The target is a VOC family protein from a Betaproteobacteria bacterium.

Target sequence: MTTSSSGLKASLRHIAISVPDIEAAAKFYETTFGMKRVNFAATPFGDGLSLSDGVVNLTLLHFHTDDAAGDERGKDFNGIHHIGFIVDDLEGMSAQIERNGGRFHRELKGGGGVDFERKFRDPNGVVFDISHKGWVGAKP

Starting minibinder: SEEERAKAAARKELKKALKAFGEDPDITPDDLDITSIEKVVDEDTGDRIYKVRARSKKNPKVVYRADIVFSDELEDPNEGYLQGMSPADDQ

Computed backbone of the complex, before any changes:
Amino acid sequence: MTTSSSGLKASLRHIAISVPDIEAAAKFYETTFGMKRVNFAATPFGDGLSLSDGVVNLTLLHFHTDDAAGDERGKDFNGIHHIGFIVDDLEGMSAQIERNGGRFHRELKGGGGVDFERKFRDPNGVVFDISHKGWVGAKP
Amino acid sequence: SEEERAKAAARKELKKALKAFGEDPDITPDDLDITSIEKVVDEDTGDRIYKVRARSKKNPKVVYRADIVFSDELEDPNEGYLQGMSPADDQ
Repeated sequence: MTTSSSGLKASLRHIAISVPDIEAAAKFYETTFGMKRVNFAATPFGDGLSLSDGVVNLTLLHFHTDDAAGDERGKDFNGIHHIGFIVDDLEGMSAQIERNGGRFHRELKGGGGVDFERKFRDPNGVVFDISHKGWVGAKP
Repeated sequence: SEEERAKAAARKELKKALKAFGEDPDITPDDLDITSIEKVVDEDTGDRIYKVRARSKKNPKVVYRADIVFSDELEDPNEGYLQGMSPADDQ
């Protein structure tokens, strides 16, 4: 059964990339694209430096352990790690994702050094987040 | 006390965070001036969040907001960590 999605809104607002050197990566995005540093986190799972262009939160991650980074990637992987969407109806969008062939991966409740993020895999196994709370520096 | 541990964690972690925002890389824990600290408890998780305002004594015109979090869901619930730090927008 297909339901209308006319009341469900989602906007791509978050991109996380794993890098070996957060400072070097930050300088590249700042000098090349004029992005601004908007947040820094140092948690047991890893360090994160968030950049913003006023619309998108681009977070540079350095994971401390393979477990924190994820099974197929490990802490030494460098590249695009996941993307994230701001949504207006968390439960409605979750149901729509699953109807359309996505599958639940995990949920970060927020707090403990992380934003609220409900993580899924798309039909090709790509990890993405949805959040009703958003990310620092991202447009609502 | 937990507040004293929060201050210690702030001094430990804010050096790295302040460097990320272009402060003097030779900054020491004693260069930090914690100007306020307020505890809140997250109603959903029970985490204890210490909302810290701090500045480098070497660049006192810029105040940073920092959250130091203690969580019973982590391996060491008595070790505070830096959930986030950003410049304050109150110039």

All the complexes are predicted structures, and every effect on binding is judged from those models rather than measured.

The first variant combines L74E, L82V and G84M in the binder, and predicted binding is reduced. Leu74, in a loop, lies against the target's Pro44 and Phe45, whereas glutamate keeps only Pro44. On the binder's fourth strand, Val82 preserves the backbone hydrogen bond with target Ala42 but loses leucine's contact with target Phe40, and Met84 only grazes the surface, as glycine does. Lost hydrophobic packing is a plausible cause. The starting design remains the template.

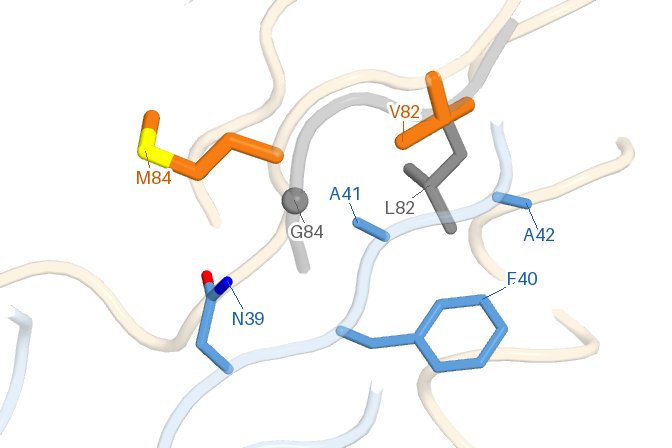
L82V and G84M near target Asn39 to Ala42, with old side chains in gray, new ones in orange and target residues in blue. Each close-up shows one of several predicted models, with close polar atoms joined by dashes; the description keeps to bonds found in a majority of the models.

A20M, F21D and L74P together are computed to be strongly unfavorable. In the template's first helix, Ala20 touches target Phe40, and Phe21 covers target Arg37, Val38 and Asn39. The variant cannot be placed reliably, so its contacts are unknown, but a small charged aspartate seems a poor substitute for that broad ring.

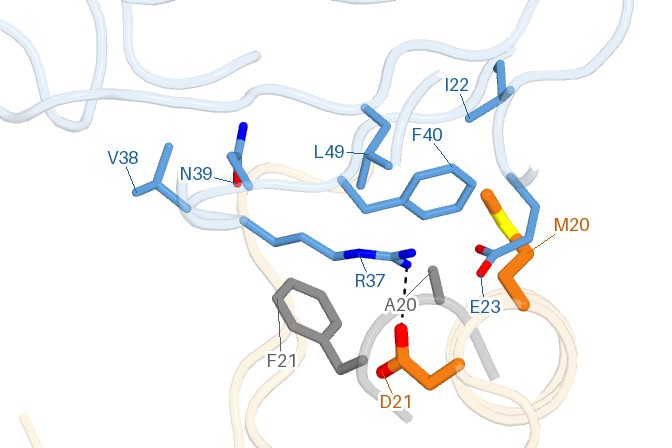
A20M and F21D, with target Glu23 and Arg37 to Phe40.

With L74D and L82H, predicted binding is greatly reduced, and again no dependable binding mode emerges. Both leucines normally meet nonpolar rings on the target, Pro44 and Phe45 for one and Phe40 for the other. More polar side chains probably suit those surfaces badly.

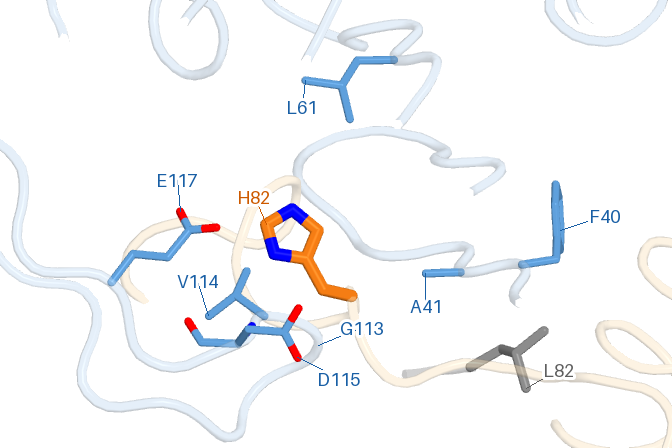
L82H laid onto the template's pose, with target Phe40, Ala41 and Gly113 to Asp115.

The combination of L82W, Q83D and S86N also reduces predicted binding sharply. Gln83 and Ser86 only brush the target in the template, which makes the bulky tryptophan in place of Leu82, beside target Phe40, a natural suspect. The modelled complex is too uncertain to confirm that.

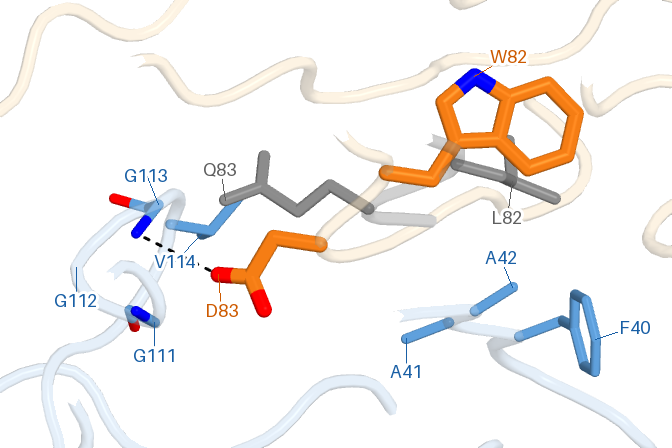
Q83D and L82W, with target Phe40 to Ala42 and Gly111 to Val114.

Pairing Q83P with M85E is computed to be highly unfavorable, leaving no trustworthy pose. The template's fourth strand pairs with a target strand through main-chain hydrogen bonds, binder Leu82 to target Ala42 and binder Met85 to target Phe40. Proline lacks an amide hydrogen and restricts the backbone, so it could distort the stretch between them, though the new charge at 85 may also matter.

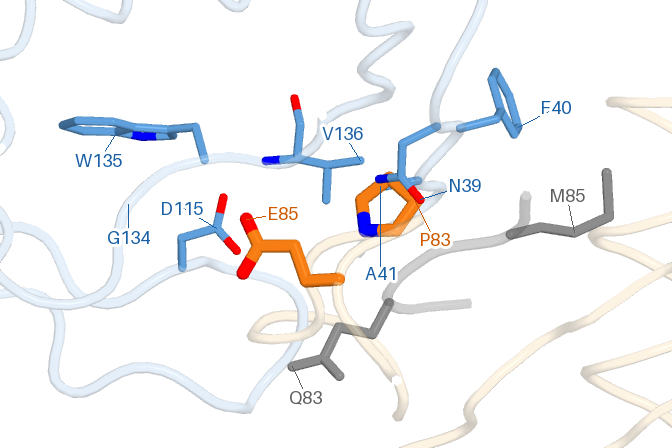
Q83P and M85E laid onto the template's pose, near target Asn39 to Ala41 and Val136.

A17V and L74F keep both positions hydrophobic, and predicted binding is much reduced. Ala17 sits against target Phe40, but valine makes no lasting contact. Phe74 meets target Gly112 instead of Pro44 and Phe45, and binder Met85 loses its backbone hydrogen bond to target Asn39. A new salt bridge from binder Asp44 to target Lys133 does not compensate. Shape appears to count here as well as hydrophobicity.

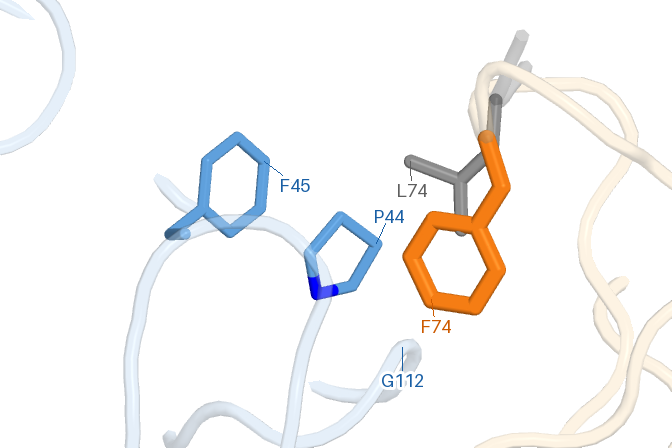
L74F, with target Pro44, Phe45 and Gly112.

For V69T, G84I and M85H, the computed effect is very unfavorable. Val69 has no stable contact with the target, while Gly84 and Met85 run alongside target Asn39 and Phe40. A branched side chain in place of glycine might disturb the strand pairing, but the variant has no reliable placement in which to check.

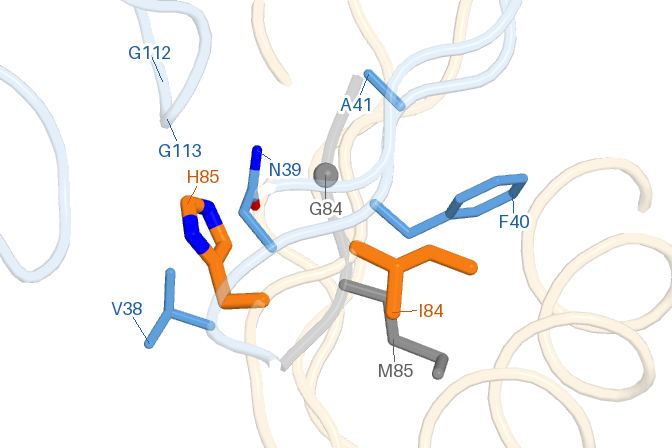
M85H and G84I, with target Val38 to Ala41, Gly112 and Gly113.

Next come L32F and D44E, and predicted binding is improved. Neither original residue engages the target steadily, nor does Phe32, and Glu44 ends up near the like-charged target Glu107, so their own contacts do not explain the gain. The binder shifts, however. Its Phe21 now reaches target Phe40, and its Ser86 hydrogen bonds to target Asn39 and the Val38 backbone. In exchange, binder Ala17 and Ala20 come off Phe40, and binder Lys16 loses its salt bridge to target Asp47. The benefit may lie in this repositioning, and the variant becomes the template.

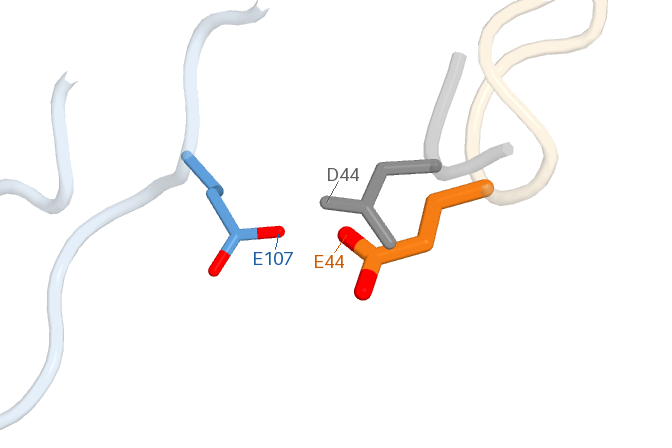
D44E and target Glu107, with the previous binder laid onto the new pose.

Adding E13F, L82A and S86F is computed to be strongly unfavorable. Phe13 settles against target Phe40 and Ala42, which glutamate hardly reaches. Ala82, though, keeps only its backbone bond and gives up Phe40, while Phe86 loses serine's hydrogen bonds and finds no steady partner. The binder moves, drawing its Phe21 off target Val38 and Asn39. The new packing on the helix apparently cannot offset these losses.

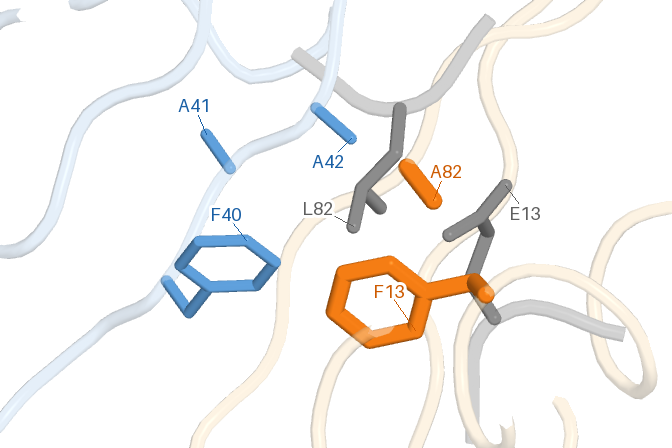
L82A and E13F, with target Phe40, Ala41 and Ala42.

When E44N, L74M and G84E are introduced, predicted binding is reduced. Much looks attractive locally: Asn44 removes the like-charge pairing with target Glu107, Met74 touches target Pro44 as well as Phe45, and Glu84 rests on target Asn39. Binder Glu73 even gains a salt bridge to target Lys109. Binder Ser86 does lose its bond to the target's Val38 backbone, but the contacts give no clear explanation.

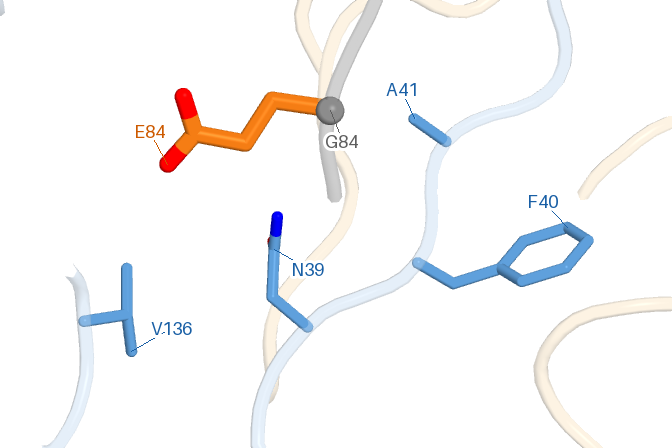
G84E, with target Asn39 to Ala41 and Val136.

F21L, I49L and P87V leave predicted binding essentially unchanged. Leu21 covers the same target stretch as phenylalanine, Arg37 to Phe40, suggesting that an aromatic ring is not essential. Binder Leu49 picks up target Gly110, and Val87 gives up a marginal contact with target Val38. Elsewhere in the binder, Ala17 and Ala20 return to target Phe40 while Ser86 loses its hydrogen bonds. Gains and losses may cancel, and the mutations are not kept.

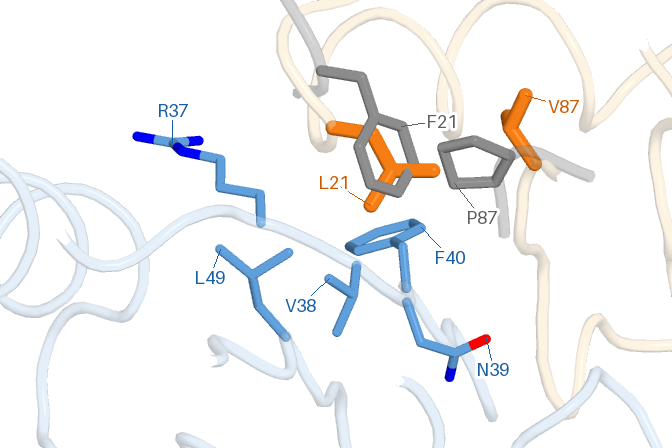
F21L and P87V, with target Arg37 to Phe40 and Leu49.

With Y81K and S86L, predicted binding is severely reduced. In the template, Tyr81 lies against target Thr43 and Pro44, and Ser86 hydrogen bonds to target Asn39 and the Val38 backbone. Lysine lacks the flat ring and leucine the hydroxyl, so both ends of the strand may lose their footing, although the variant's position is too uncertain to show it.

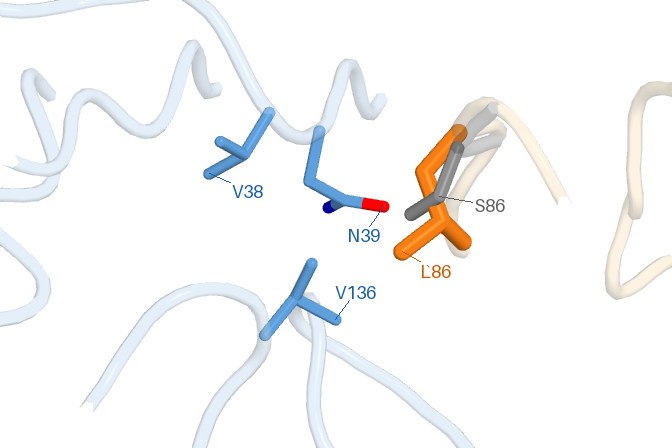
S86L laid onto the template's pose, with target Val38, Asn39 and Val136.

The variant carrying A20K, I27E and S86G is computed to be favorable. Where Ala20 offers a backbone hydrogen bond to target Arg37, Lys20 forms a salt bridge with target Glu23 and leans on target Phe40. Lysine's long hydrocarbon stem and charged tip seem to suit such a mixed site, despite the positive Arg37 nearby. Position 27 makes no steady contact before or after. Gly86 cannot make serine's hydrogen bonds, but binder Arg65 takes over the same target partners, Asn39 and the Val38 backbone, and binder Ala17 regains Phe40. No single mutation can be credited, and all three pass into the template.

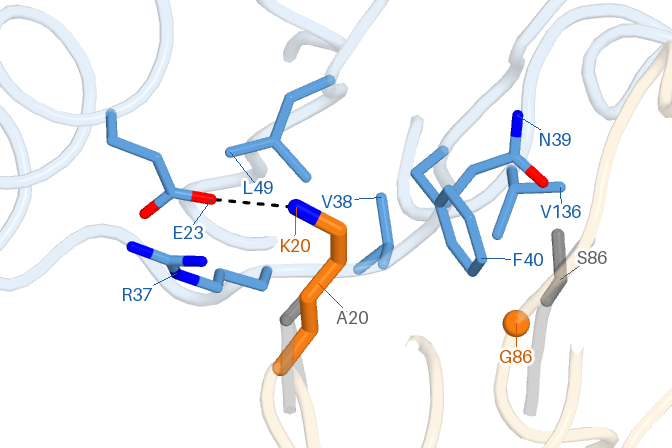
A20K and S86G, with target Glu23 and Arg37 to Phe40.

E44A, L74F and L82F are computed to be very unfavorable as a set. Ala44 escapes the like charge of target Glu107 and touches target His132. Phe74, however, trades target Pro44 for Lys109, and Phe82 meets target Ala41 at the cost of both the Phe40 contact and the backbone bond with Ala42. The binder shifts, and its Lys20 loses the salt bridge to target Glu23. The rigid rings may simply not fit where the leucines do.

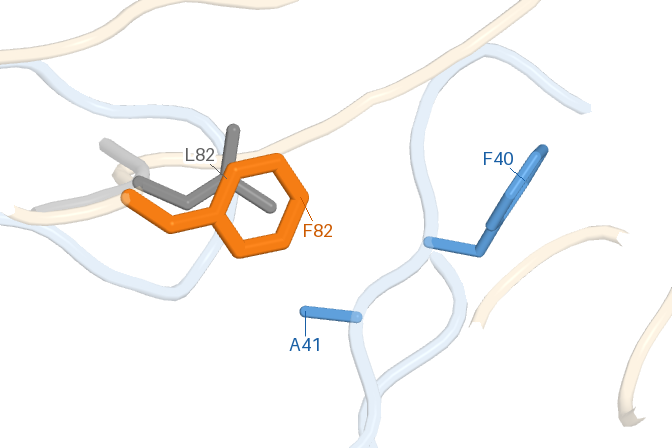
L82F with target Phe40 and Ala41, the previous binder laid onto the new pose.

After S1G, L74S and L82A, predicted binding is greatly reduced. The first residue has no stable target partner in either form. Ser74 lets go of target Pro44, and Ala82 again keeps the backbone bond with target Ala42 while losing Phe40. Binder Gln83 also drops a hydrogen bond to the target's Gly111 backbone. Strand pairing appears insufficient without the side-chain packing around it.

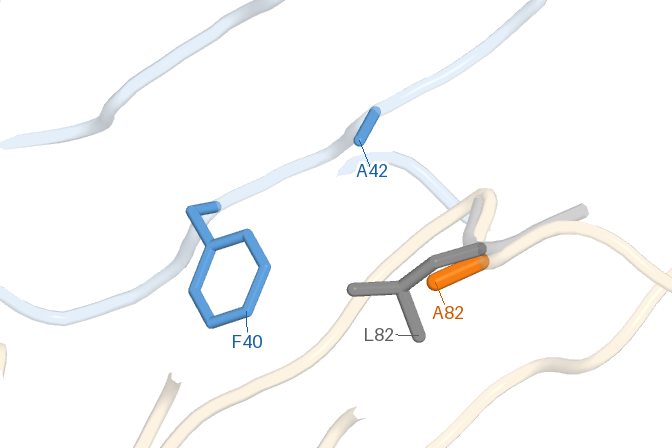
L82A, with target Phe40 and Ala42.

In the variant with A8E and K16N, predicted binding is about unchanged. Position 8 makes no lasting contact as alanine or glutamate, and Asn16 rests on target Phe40 as lysine does. Since the template's Lys16 no longer pairs with target Asp47, its charge is probably dispensable. The template stays as it is.

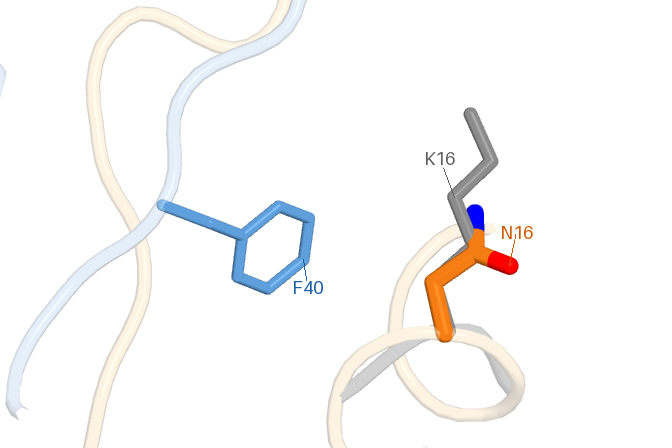
K16N, with target Phe40.

Introducing D42E, R65Y and G84H is computed to be unfavorable. Glu42 only skims target Lys109, against which aspartate packs. Tyr65 retains the hydrogen bond to target Asn39 but loses arginine's bond to the Val38 backbone and its contact with target Val136. Unlike glycine, His84 presses on the target's Gly111 to Gly113 loop, while binder Gln83 loses its hydrogen bonds to that loop. The added packing seems a poor exchange for these polar contacts, and the mutations are dropped.

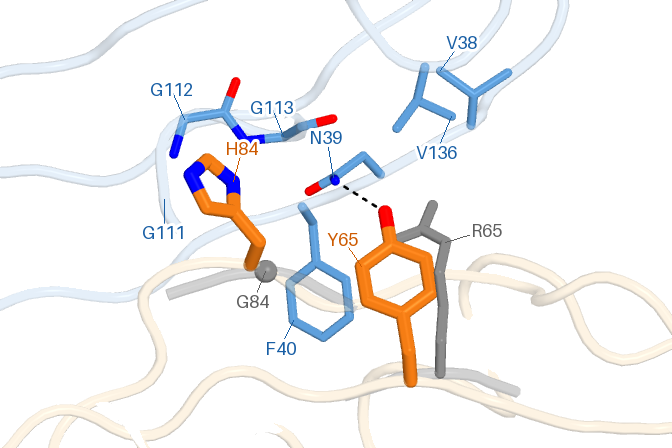
G84H and R65Y, with target Val38 to Phe40, Gly111 to Gly113 and Val136.

The best design overall carries A20K, I27E, L32F, D44E and S86G. Its predicted binding is greatly improved over the start, and its interface is modelled with confidence.

Final minibinder: SEEERAKAAARKELKKALKKFGEDPDETPDDFDITSIEKVVDEETGDRIYKVRARSKKNPKVVYRADIVFSDELEDPNEGYLQGMGPADDQ

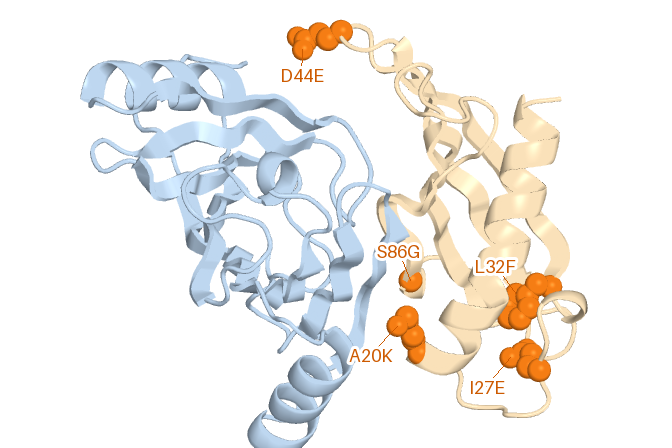
The final complex, with the target in pale blue, the binder in pale orange and the side chains that differ from the start as orange spheres.

The predictions favor a binder that lays a strand alongside target Asn39 to Ala42, anchored by the backbones of its Leu82 and Met85, and surrounds target Phe40 with hydrocarbon from that strand and from helix positions 16, 17, 20 and 21. Because mutations always come in groups, preferences at single positions are inferences. Leucine is favored at 82, against target Phe40, and at 74, where it joins binder Tyr81 over the target's Thr43 to Phe45. Every variant replacing either leucine has reduced predicted binding, as does every variant replacing binder Gly84. Position 21 appears to need a sizeable hydrophobic side chain, with phenylalanine or leucine both serving.

Around this core, the models favor polar partners on the binder: Lys20 for target Glu23, Lys51 for target Asp115, Arg65 for target Val38 and Asn39, and Asp67 and Gln83 for the backbone of the target's glycine-rich loop. Position 86 does best when small, as serine or glycine. The predictions argue against smaller, polar or aromatic substitutes for the two leucines, against proline or new charges in the pairing strand, and against extra bulk that gains a contact at the expense of existing hydrogen bonds.